The target is a bacterial protein of the TIGR04076 family, and the sequence shown may be only one domain of it: MAKDPGIGYRVMATIIGAKGTCSAGHEVGESFEISCHNSGGLCGFFYHDIFPSLSTFQFGGSLPWWEGDTISLQCPDSDNLVTLKLERSERK
The binder is a nanobody, numbered here sequentially along the chain rather than by an antibody scheme, and it starts as: QVQLVETGGGLVQAGGSLRLSCATSGFSISGAVLGWYRQAPGKERELVASITSDLNTYYADSVKGRFTISRDNAKNTISLEMNSLKPDDTAVYYCNIDDPGYYGRSNWGQGTQVTVSS

Backbone model:
């Protein structure tokens, strides 16, 4: 198992919506810690797709259209459209 | 600028009802996932209910059967009907709009206090 070195911001992921049933078994309401070193159990296709955003977000970066410390991302599986929210906070 | 303003909070006796409303501006909600979250003192903010653009809903187990989320895309409003309120429902309630498209936006309101007395 990979160890998480605890660098950058702490990031929590929450599944906030879905159109259908996720093939990887993600359910709305589920929440878990995630990072560039720890997928948190996120579906591999979804994790791969979000990684550029995750890495920017975890290390304190922002984009002109992001506000505050939350962003939302959507699974590339257009049939099920699982939606993920990421929230970052400073580590203790 | 995207703005979200919550209304409808207040003090209510246990067993009572409230209807929260969230007015949005500066953005069309029609393609977004909308949610209500709550944060009690000393606790992390938790997802209470969400509704997708296709009207698929989610409710936390603690509120199932008592709360109903709805959206009115034409009026750019999000609502939460809260029935059979319990003291444990006491929290600041936040509305949230998540547009996960290319930009990955997430925006929050300022919150409205709901206090349920026994």
């Amino acid at each position: 198992m990979a160890k998480d070195p605890g660098i950058g911001y702490r990031v929590m992921a929450t599944i906030i919506g879905a159109k259908g049933t996720c093939s990887a078994g993600h359910e709305v309401g589920e929440s878990f810690e995630i990072s560039c070193h720890n997928s948190g159990g996120l579906c591999g296709f979804f994790y791969h797709d979000i990684f550029p955003s995750l890495s920017t977000f975890q290390f304190g970066g922002s984009l002109p259209w992001w506000e505050g410390d939350t962003i939302s991302l959507q699974c590339p599986d257009s049939d099920n459209l699982v939606t993920l929210k990421l929230e970052r906070s400073e580590r203790k | 600028q995207v703005q979200l303003v919550e209304t409808g909070g207040g003090l209510v006796q246990a067993g009572g009802s409230l209807r929260l409303s969230c007015a949005t501006s500066g953005f069309s909600i029609s393609g977004a996932v909308l949610g209500w979250y709550r944060q009690a003192p000393g606790k992390e903010r938790e997802l209470v209910a969400s509704i997708t653009s296709d009207l698929n809903t989610y409710y936390a187990d603690s509120v199932k059967g008592r709360f109903t989320i709805s959206r009115d895309n034409a009026k750019n409003t999000i609502s939460l009907e809260m029935n059979s309120l319990k003291p444990d429902d006491t929290a600041v309630y936040y509305c949230n709009i998540d547009d996960p498209g290319y930009y990955g936006r997430s925006n929050w309101g300022q919150g409205t206090q709901v206090t349920v007395s026994s």

Where does the nanobody sit? Mostly on strands of the target and the loops beside them. Three features of this surface matter: an apolar, backbone-rich stretch from Ile16 to Lys19, with Val28 and Gly29 close to the binder too; a strand from Thr70 to Gln74, with Lys85 nearby; and a loop carrying Trp65, Trp66 and Glu67. In the starting design, the binder's CDR2 covers the first region, its long CDR3 covers the other two, and Val33 of CDR1 touches the target's Ile16 and Thr83. Everything said below about binding, structures and outcomes alike, is computed by a structure prediction model; none of it is measured in a laboratory.

Q: The starting design is the first baseline. What happens with threonine in place of Ser50 in CDR2 and arginine in place of Asn107 in CDR3?

A: The pair is predicted to stabilize the complex, and it becomes the baseline. Ser50 hydrogen-bonds through its side chain to the backbone of the target's Ile16; Thr50 keeps that bond and also packs against Ile16. Asn107 makes only slight contact with the target's Glu67, whereas Arg107 forms a salt bridge with it. Added apolar contact and opposite charges plausibly both help, though their shares cannot be separated.

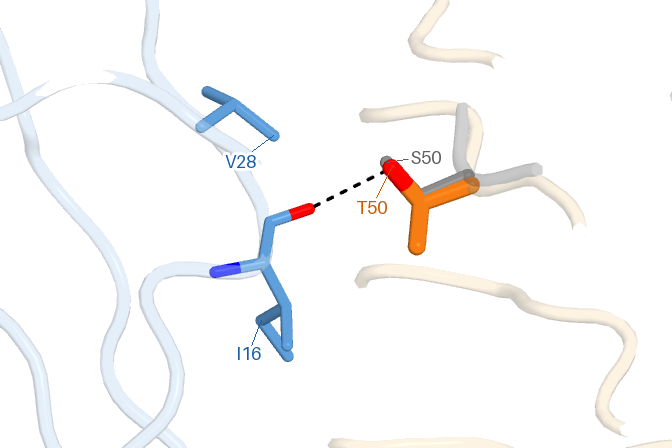
Threonine in place of the binder's Ser50 (old side chain gray, new one orange), with the target's Ile16 and Val28 in blue. Only one of the repeated predictions is pictured each time, with dashes for its possible hydrogen bonds; the discussion ignores those that don't recur across predictions.

Q: Next, the candidate carries glutamate in place of Asp54 in CDR2 and methionine in place of Gly104 in CDR3. Better or worse?

A: Predicted affinity is higher, and both replacements are carried forward. Asp54 only grazes the target's Lys19, while the longer Glu54 rests against it. Gly104 has no side chain; Met104 keeps the backbone-to-backbone hydrogen bond with the target's Ser72 and adds contacts with Ser53, Trp66 and Leu73. The new apolar contact probably outweighs the backbone hydrogen bonds that Tyr103 gives up at Trp65 and Trp66.

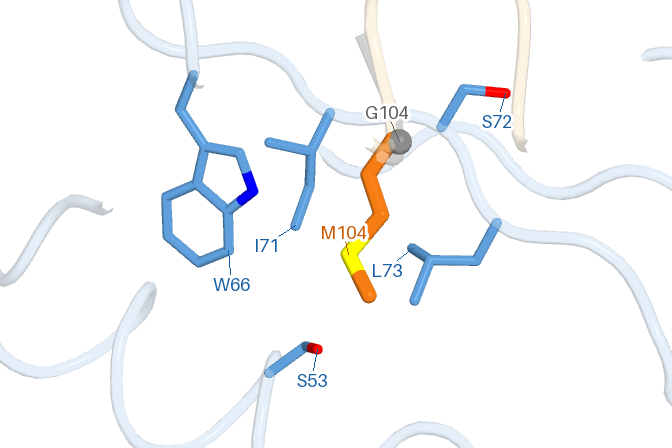
Methionine in place of the binder's Gly104, beside the target's Ser53, Trp66, Ile71, Ser72 and Leu73.

Q: What if alanine replaces Val33 in CDR1 and histidine replaces Tyr58 in CDR2?

A: The calculation strongly disfavors this candidate, so the baseline stays. Val33 packs on the target's Ile16 and Thr83, and Tyr58 on Val28 and Gly29. The model finds no reliable placement for the variant, so its new contacts cannot be read. Both replacements offer less apolar surface, a likely but unproven reason.

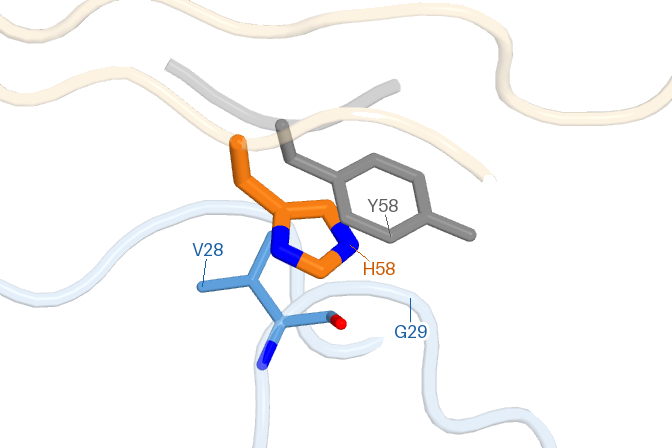
Histidine in place of the binder's Tyr58, near the target's Val28 and Gly29.

Q: Consider threonine in place of Tyr58, together with tryptophan in place of Met104 in CDR3. Does the bulk gained in one loop offset the bulk lost in the other?

A: No; predicted affinity is far lower, and the baseline is unchanged. Tyr58 covers the target's Val28 and Gly29, and Met104 sits among Ser53, Trp66 and Leu73. The variant's pose is too uncertain to show what replaces those contacts. Threonine lacks tyrosine's broad ring, and tryptophan may be too large for the site at 104, but the pair leaves the blame open.

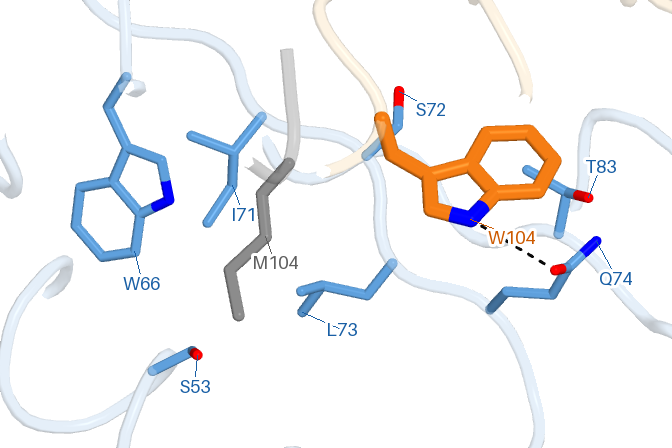
Tryptophan in place of the binder's Met104, with the target's Ser53, Trp66, Ile71, Ser72, Leu73, Gln74 and Thr83.

Q: Now two aromatic residues enter CDR2: tryptophan in place of Glu54 and phenylalanine in place of Asn56. How does the candidate fare?

A: It is predicted to destabilize the complex, and it is set aside. Trp54 actually gains contacts, packing on the target's Ala18, Lys19 and Leu81 and hydrogen-bonding to the backbone of Ala18. Asn56, however, hydrogen-bonds through its side chain to the backbone of Ala18 and Lys19, and Phe56 packs on Val28 instead. Phenylalanine's side chain cannot hydrogen-bond, which may explain the loss.

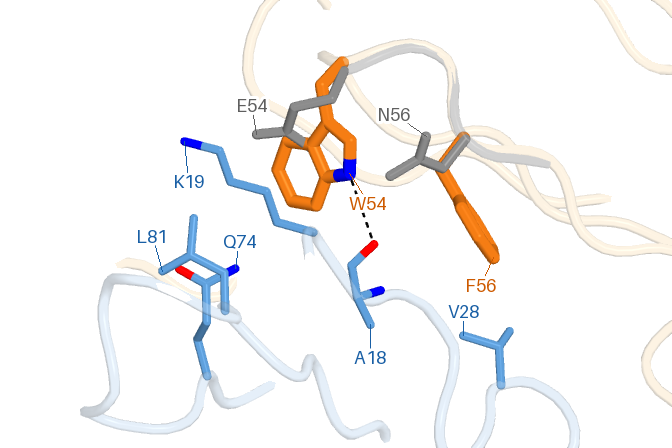
Tryptophan in place of the binder's Glu54 and phenylalanine in place of Asn56, with the target's Ala18, Lys19, Val28, Gln74 and Leu81.

Q: Lysine takes the place of Tyr58, and valine the place of Tyr103 in CDR3. What does the model make of it?

A: The complex is predicted to be strongly destabilized; the baseline holds. Tyr58 lies on the target's Val28 and Gly29, Tyr103 on Trp65. No dependable pose emerges for the variant. Both replacements remove an aromatic ring from an apolar contact, a plausible cause, though the two effects stay entangled.

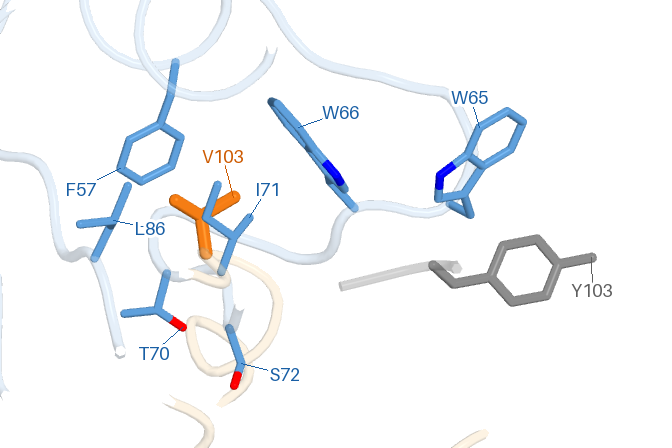
Valine in place of the binder's Tyr103, laid onto the earlier design's pose, with the target's Phe57, Trp65, Trp66, Thr70, Ile71, Ser72 and Leu86.

Q: What about reversing a charge in CDR2, with lysine in place of Glu54, while aspartate replaces Asn96 in CDR3?

A: This is heavily disfavored by the calculation and is not kept. Glu54 rests on the target's Lys19, and Asn96 hydrogen-bonds to Lys85. The variant's contacts are not resolved with confidence. Lys54 would bring like charge toward Lys19, a reasonable suspect; Asp96 near Lys85 looks acceptable on charge alone, so its part is unclear.

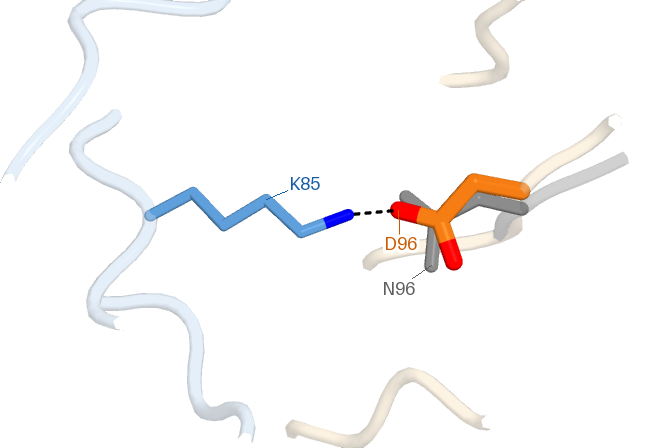
Aspartate in place of the binder's Asn96, facing the target's Lys85.

Q: Two CDR3 positions change at once: histidine in place of Asp98 and methionine in place of Arg105. Can the loop tolerate it?

A: Apparently not, since predicted affinity drops sharply and the baseline remains. Asp98 packs on the target's Ile16 and Ser72 and forms a salt bridge with Lys85; the side chain of Arg105 hydrogen-bonds to the backbone of Trp65. The model cannot place the variant convincingly. Neither newcomer can supply the negative charge that Lys85 meets in the baseline, which may be the main loss.

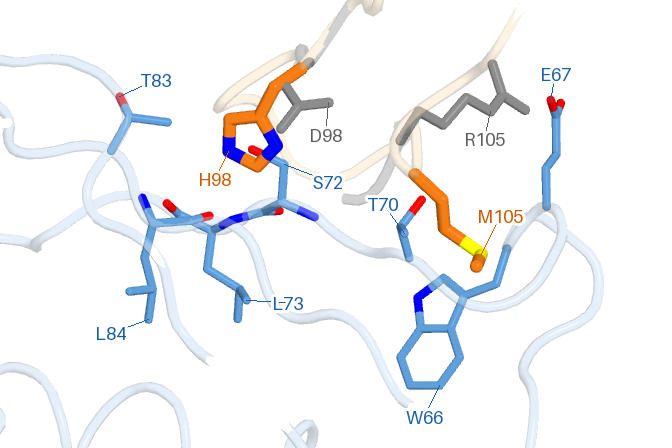
Histidine in place of the binder's Asp98 and methionine in place of Arg105, laid onto the earlier design's pose, with the target's Trp66, Glu67, Thr70, Ser72, Leu73, Thr83 and Leu84.

Q: Lysine is tried again in place of Tyr58, this time with isoleucine in place of Arg107 in CDR3. Does the new partner change the picture?

A: It does not: the candidate is predicted to be much the weaker binder, and the baseline stands. Tyr58 has its contacts with the target's Val28 and Gly29, and Arg107 its salt bridge with Glu67. The variant again lacks a trustworthy pose. Isoleucine cannot pair with Glu67, and lysine is a charged, non-aromatic stand-in for tyrosine; either could contribute.

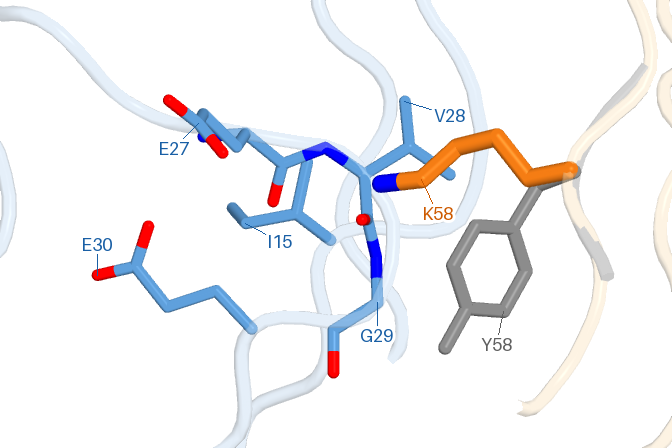
Lysine in place of the binder's Tyr58, laid onto the earlier design's pose, with the target's Ile15, Glu27, Val28, Gly29 and Glu30.

Q: Suppose tryptophan replaces Asp98 and aspartate replaces its CDR3 neighbor Tyr102. Is a large ring a fair trade for a charge?

A: Not in this pairing, which the calculation disfavors by a wide margin; nothing is carried forward. Asp98 holds the salt bridge with the target's Lys85, while Tyr102 only lightly touches Trp65. The variant's interface remains undefined. Losing the charge opposite Lys85 is the likelier problem, given how little Tyr102 contributes in the baseline.

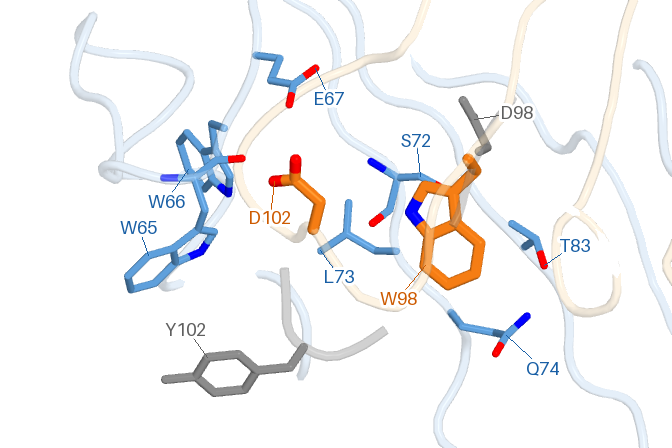
Tryptophan in place of the binder's Asp98 and aspartate in place of Tyr102, laid onto the earlier design's pose, with the target's Trp65, Trp66, Glu67, Ser72, Leu73, Gln74 and Thr83.

Q: Next come glycine in place of Tyr58 and methionine in place of Tyr103. Which contacts survive?

A: Fewer than needed, it seems, as predicted affinity is far lower and the baseline is retained. Met103 still packs on the target's Trp65, and its backbone hydrogen-bonds to Trp65 and Trp66. Gly58 merely brushes Val28, and Asn56 loses its hydrogen bond to the backbone of Lys19. The visible damage is thus in CDR2, where glycine has no side chain to cover the surface, though the pair is not separated.

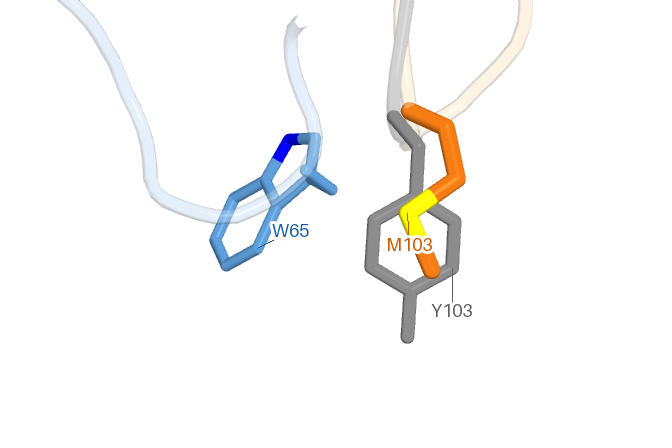
Methionine in place of the binder's Tyr103, beside the target's Trp65.

Q: Alanine stands in for Thr57 in CDR2, and glutamine for Met104 in CDR3. Does a polar side chain suit position 104?

A: The pair is favored by the calculation and becomes the baseline. Position 57 has no lasting contact with the target before or after. Gln104 keeps the backbone bond with the target's Ser72 and the packing on Leu73, and it adds hydrogen bonds to Ser53 and Trp66. Those polar contacts are the likely source of the gain, although any indirect effect of Ala57 is untested.

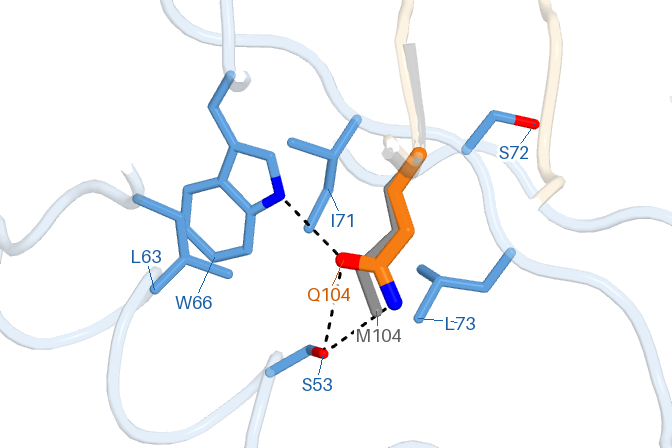
Glutamine in place of the binder's Met104, with the target's Ser53, Leu63, Trp66, Ile71, Ser72 and Leu73.

Q: With phenylalanine in place of Glu54 and tryptophan in place of Tyr102, does more aromatic surface pay off?

A: It makes almost no difference: the complex is predicted to be about as stable as before, and the baseline is kept. Phe54 packs on the target's Lys19, as Glu54 does, and also reaches Leu81. Trp102, however, only skims Trp65, where Tyr102 packs properly. A gain and a loss may cancel here.

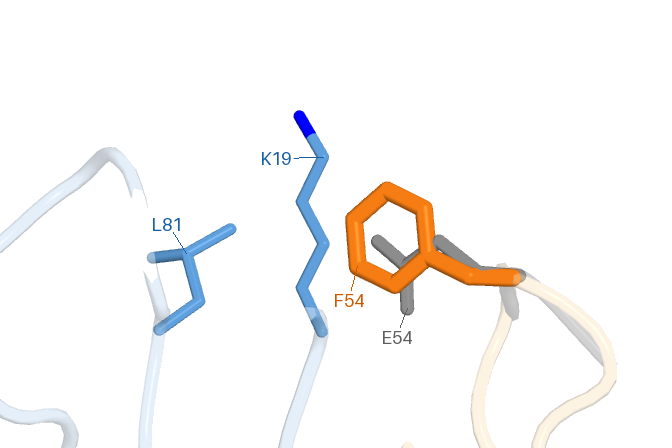
Phenylalanine in place of the binder's Glu54, near the target's Lys19 and Leu81.

Q: What follows from tyrosine in place of Val33 in CDR1 and serine in place of Pro100 in CDR3?

A: A large predicted loss of affinity, so neither replacement is adopted. Tyr33 packs on the target's Gly17 and Thr83 but leaves Ile16. Ser100 hydrogen-bonds to Ser72, yet no longer packs on Leu73 or Thr83. In CDR2, Thr52, Glu54 and Asn56 each lose a contact as well. Swapping apolar proline for small, polar serine likely weakens the packing, but Tyr33 may share the blame.

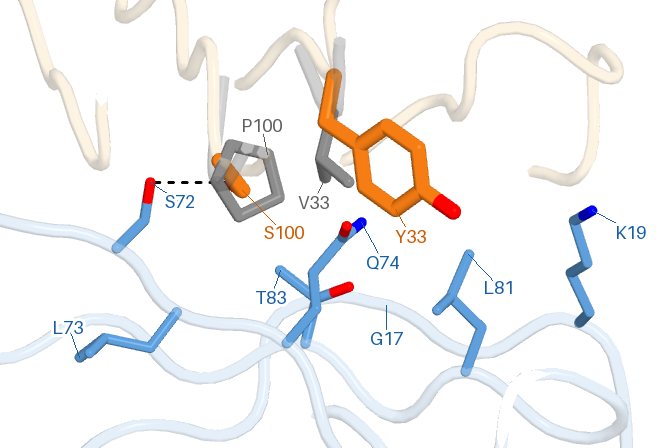
Serine in place of the binder's Pro100 and tyrosine in place of Val33, with the target's Gly17, Lys19, Ser72, Leu73, Gln74, Leu81 and Thr83.

Q: Two milder-looking changes come together: serine in place of Thr52 in CDR2 and leucine in place of Tyr103 in CDR3. Do they pass?

A: They are predicted to destabilize the complex, and the baseline is unchanged. Thr52 packs on the target's Gly17, while Ser52 hardly meets Ala18. Leu103 still packs on Trp65, but without an aromatic ring. Each change trims apolar or aromatic surface, which fits the result without dividing it.

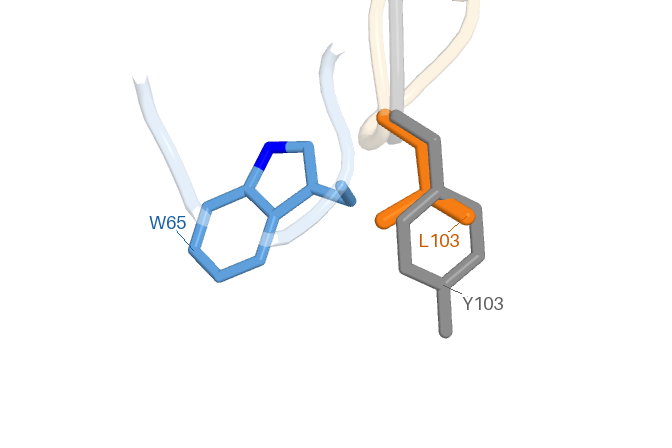
Leucine in place of the binder's Tyr103, beside the target's Trp65.

Q: Finally for CDR3, asparagine replaces Asp98 and isoleucine replaces Ser106. Is similar shape enough at 98?

A: Predicted affinity falls steeply, and the baseline stays as it is. Asp98 pairs with the target's Lys85; Ser106 hydrogen-bonds to Thr70 and Lys85 and packs on Thr70 and Ile71. The variant yields no pose firm enough to interpret. Asparagine lacks the charge and isoleucine the hydrogen-bonding group, so both may matter.

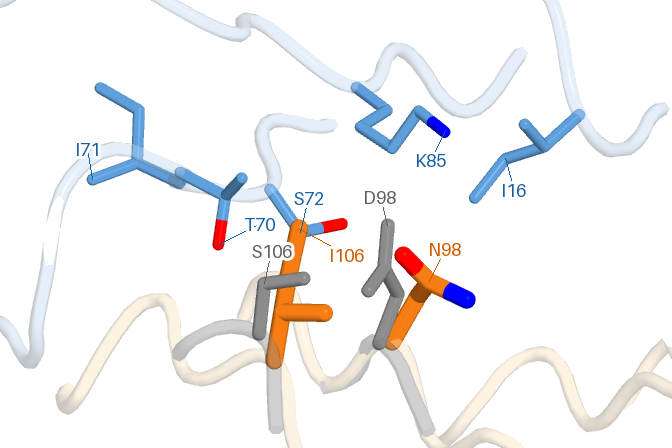
Isoleucine in place of the binder's Ser106 and asparagine in place of Asp98, with the target's Ile16, Thr70, Ile71, Ser72 and Lys85.

The overall best is therefore the baseline with Thr50, Glu54, Ala57, Gln104 and Arg107, strongly favored over the start by the calculation, with a moderately confident interface: QVQLVETGGGLVQAGGSLRLSCATSGFSISGAVLGWYRQAPGKERELVATITSELNAYYADSVKGRFTISRDNAKNTISLEMNSLKPDDTAVYYCNIDDPGYYQRSRWGQGTQVTVSS

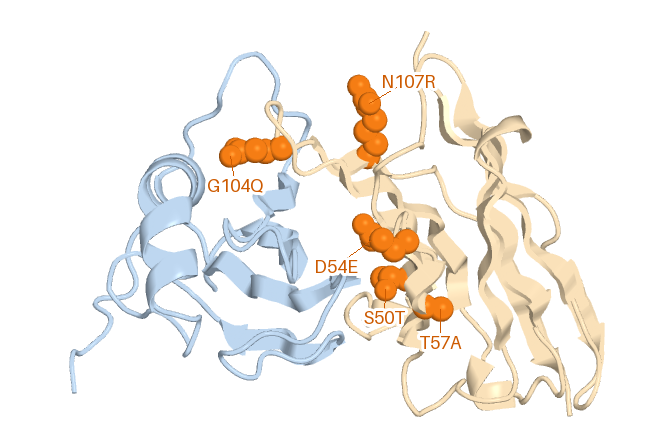
The whole complex, target pale blue and nanobody pale orange, with the side chains that differ from the start as orange spheres.

What does this target want from a binder? The predictions favor a large aromatic residue at 58, over the target's Val28 and Gly29: histidine, threonine, lysine and glycine all accompany large losses, though always with a second change. They favor aspartate at 98, opposite Lys85; histidine, tryptophan and asparagine all fare badly there, again in pairs. Tyrosine looks best at 103 against Trp65, since valine, methionine and leucine each appear in weaker candidates.

Elsewhere, the predictions favor threonine at 50 and arginine at 107, facing Ile16 and Glu67, and a medium-sized side chain at 104, where methionine and then glutamine come with gains but tryptophan with a large loss. Position 54 accepts glutamate or possibly phenylalanine; lysine beside Lys19 is best avoided. Keeping Val33, Thr52, Asn56, Pro100 and Ser106 is the cautious choice, because every candidate that changes one of them does worse, even if no single change is proven responsible. Whether any of these designs really binds remains unknown.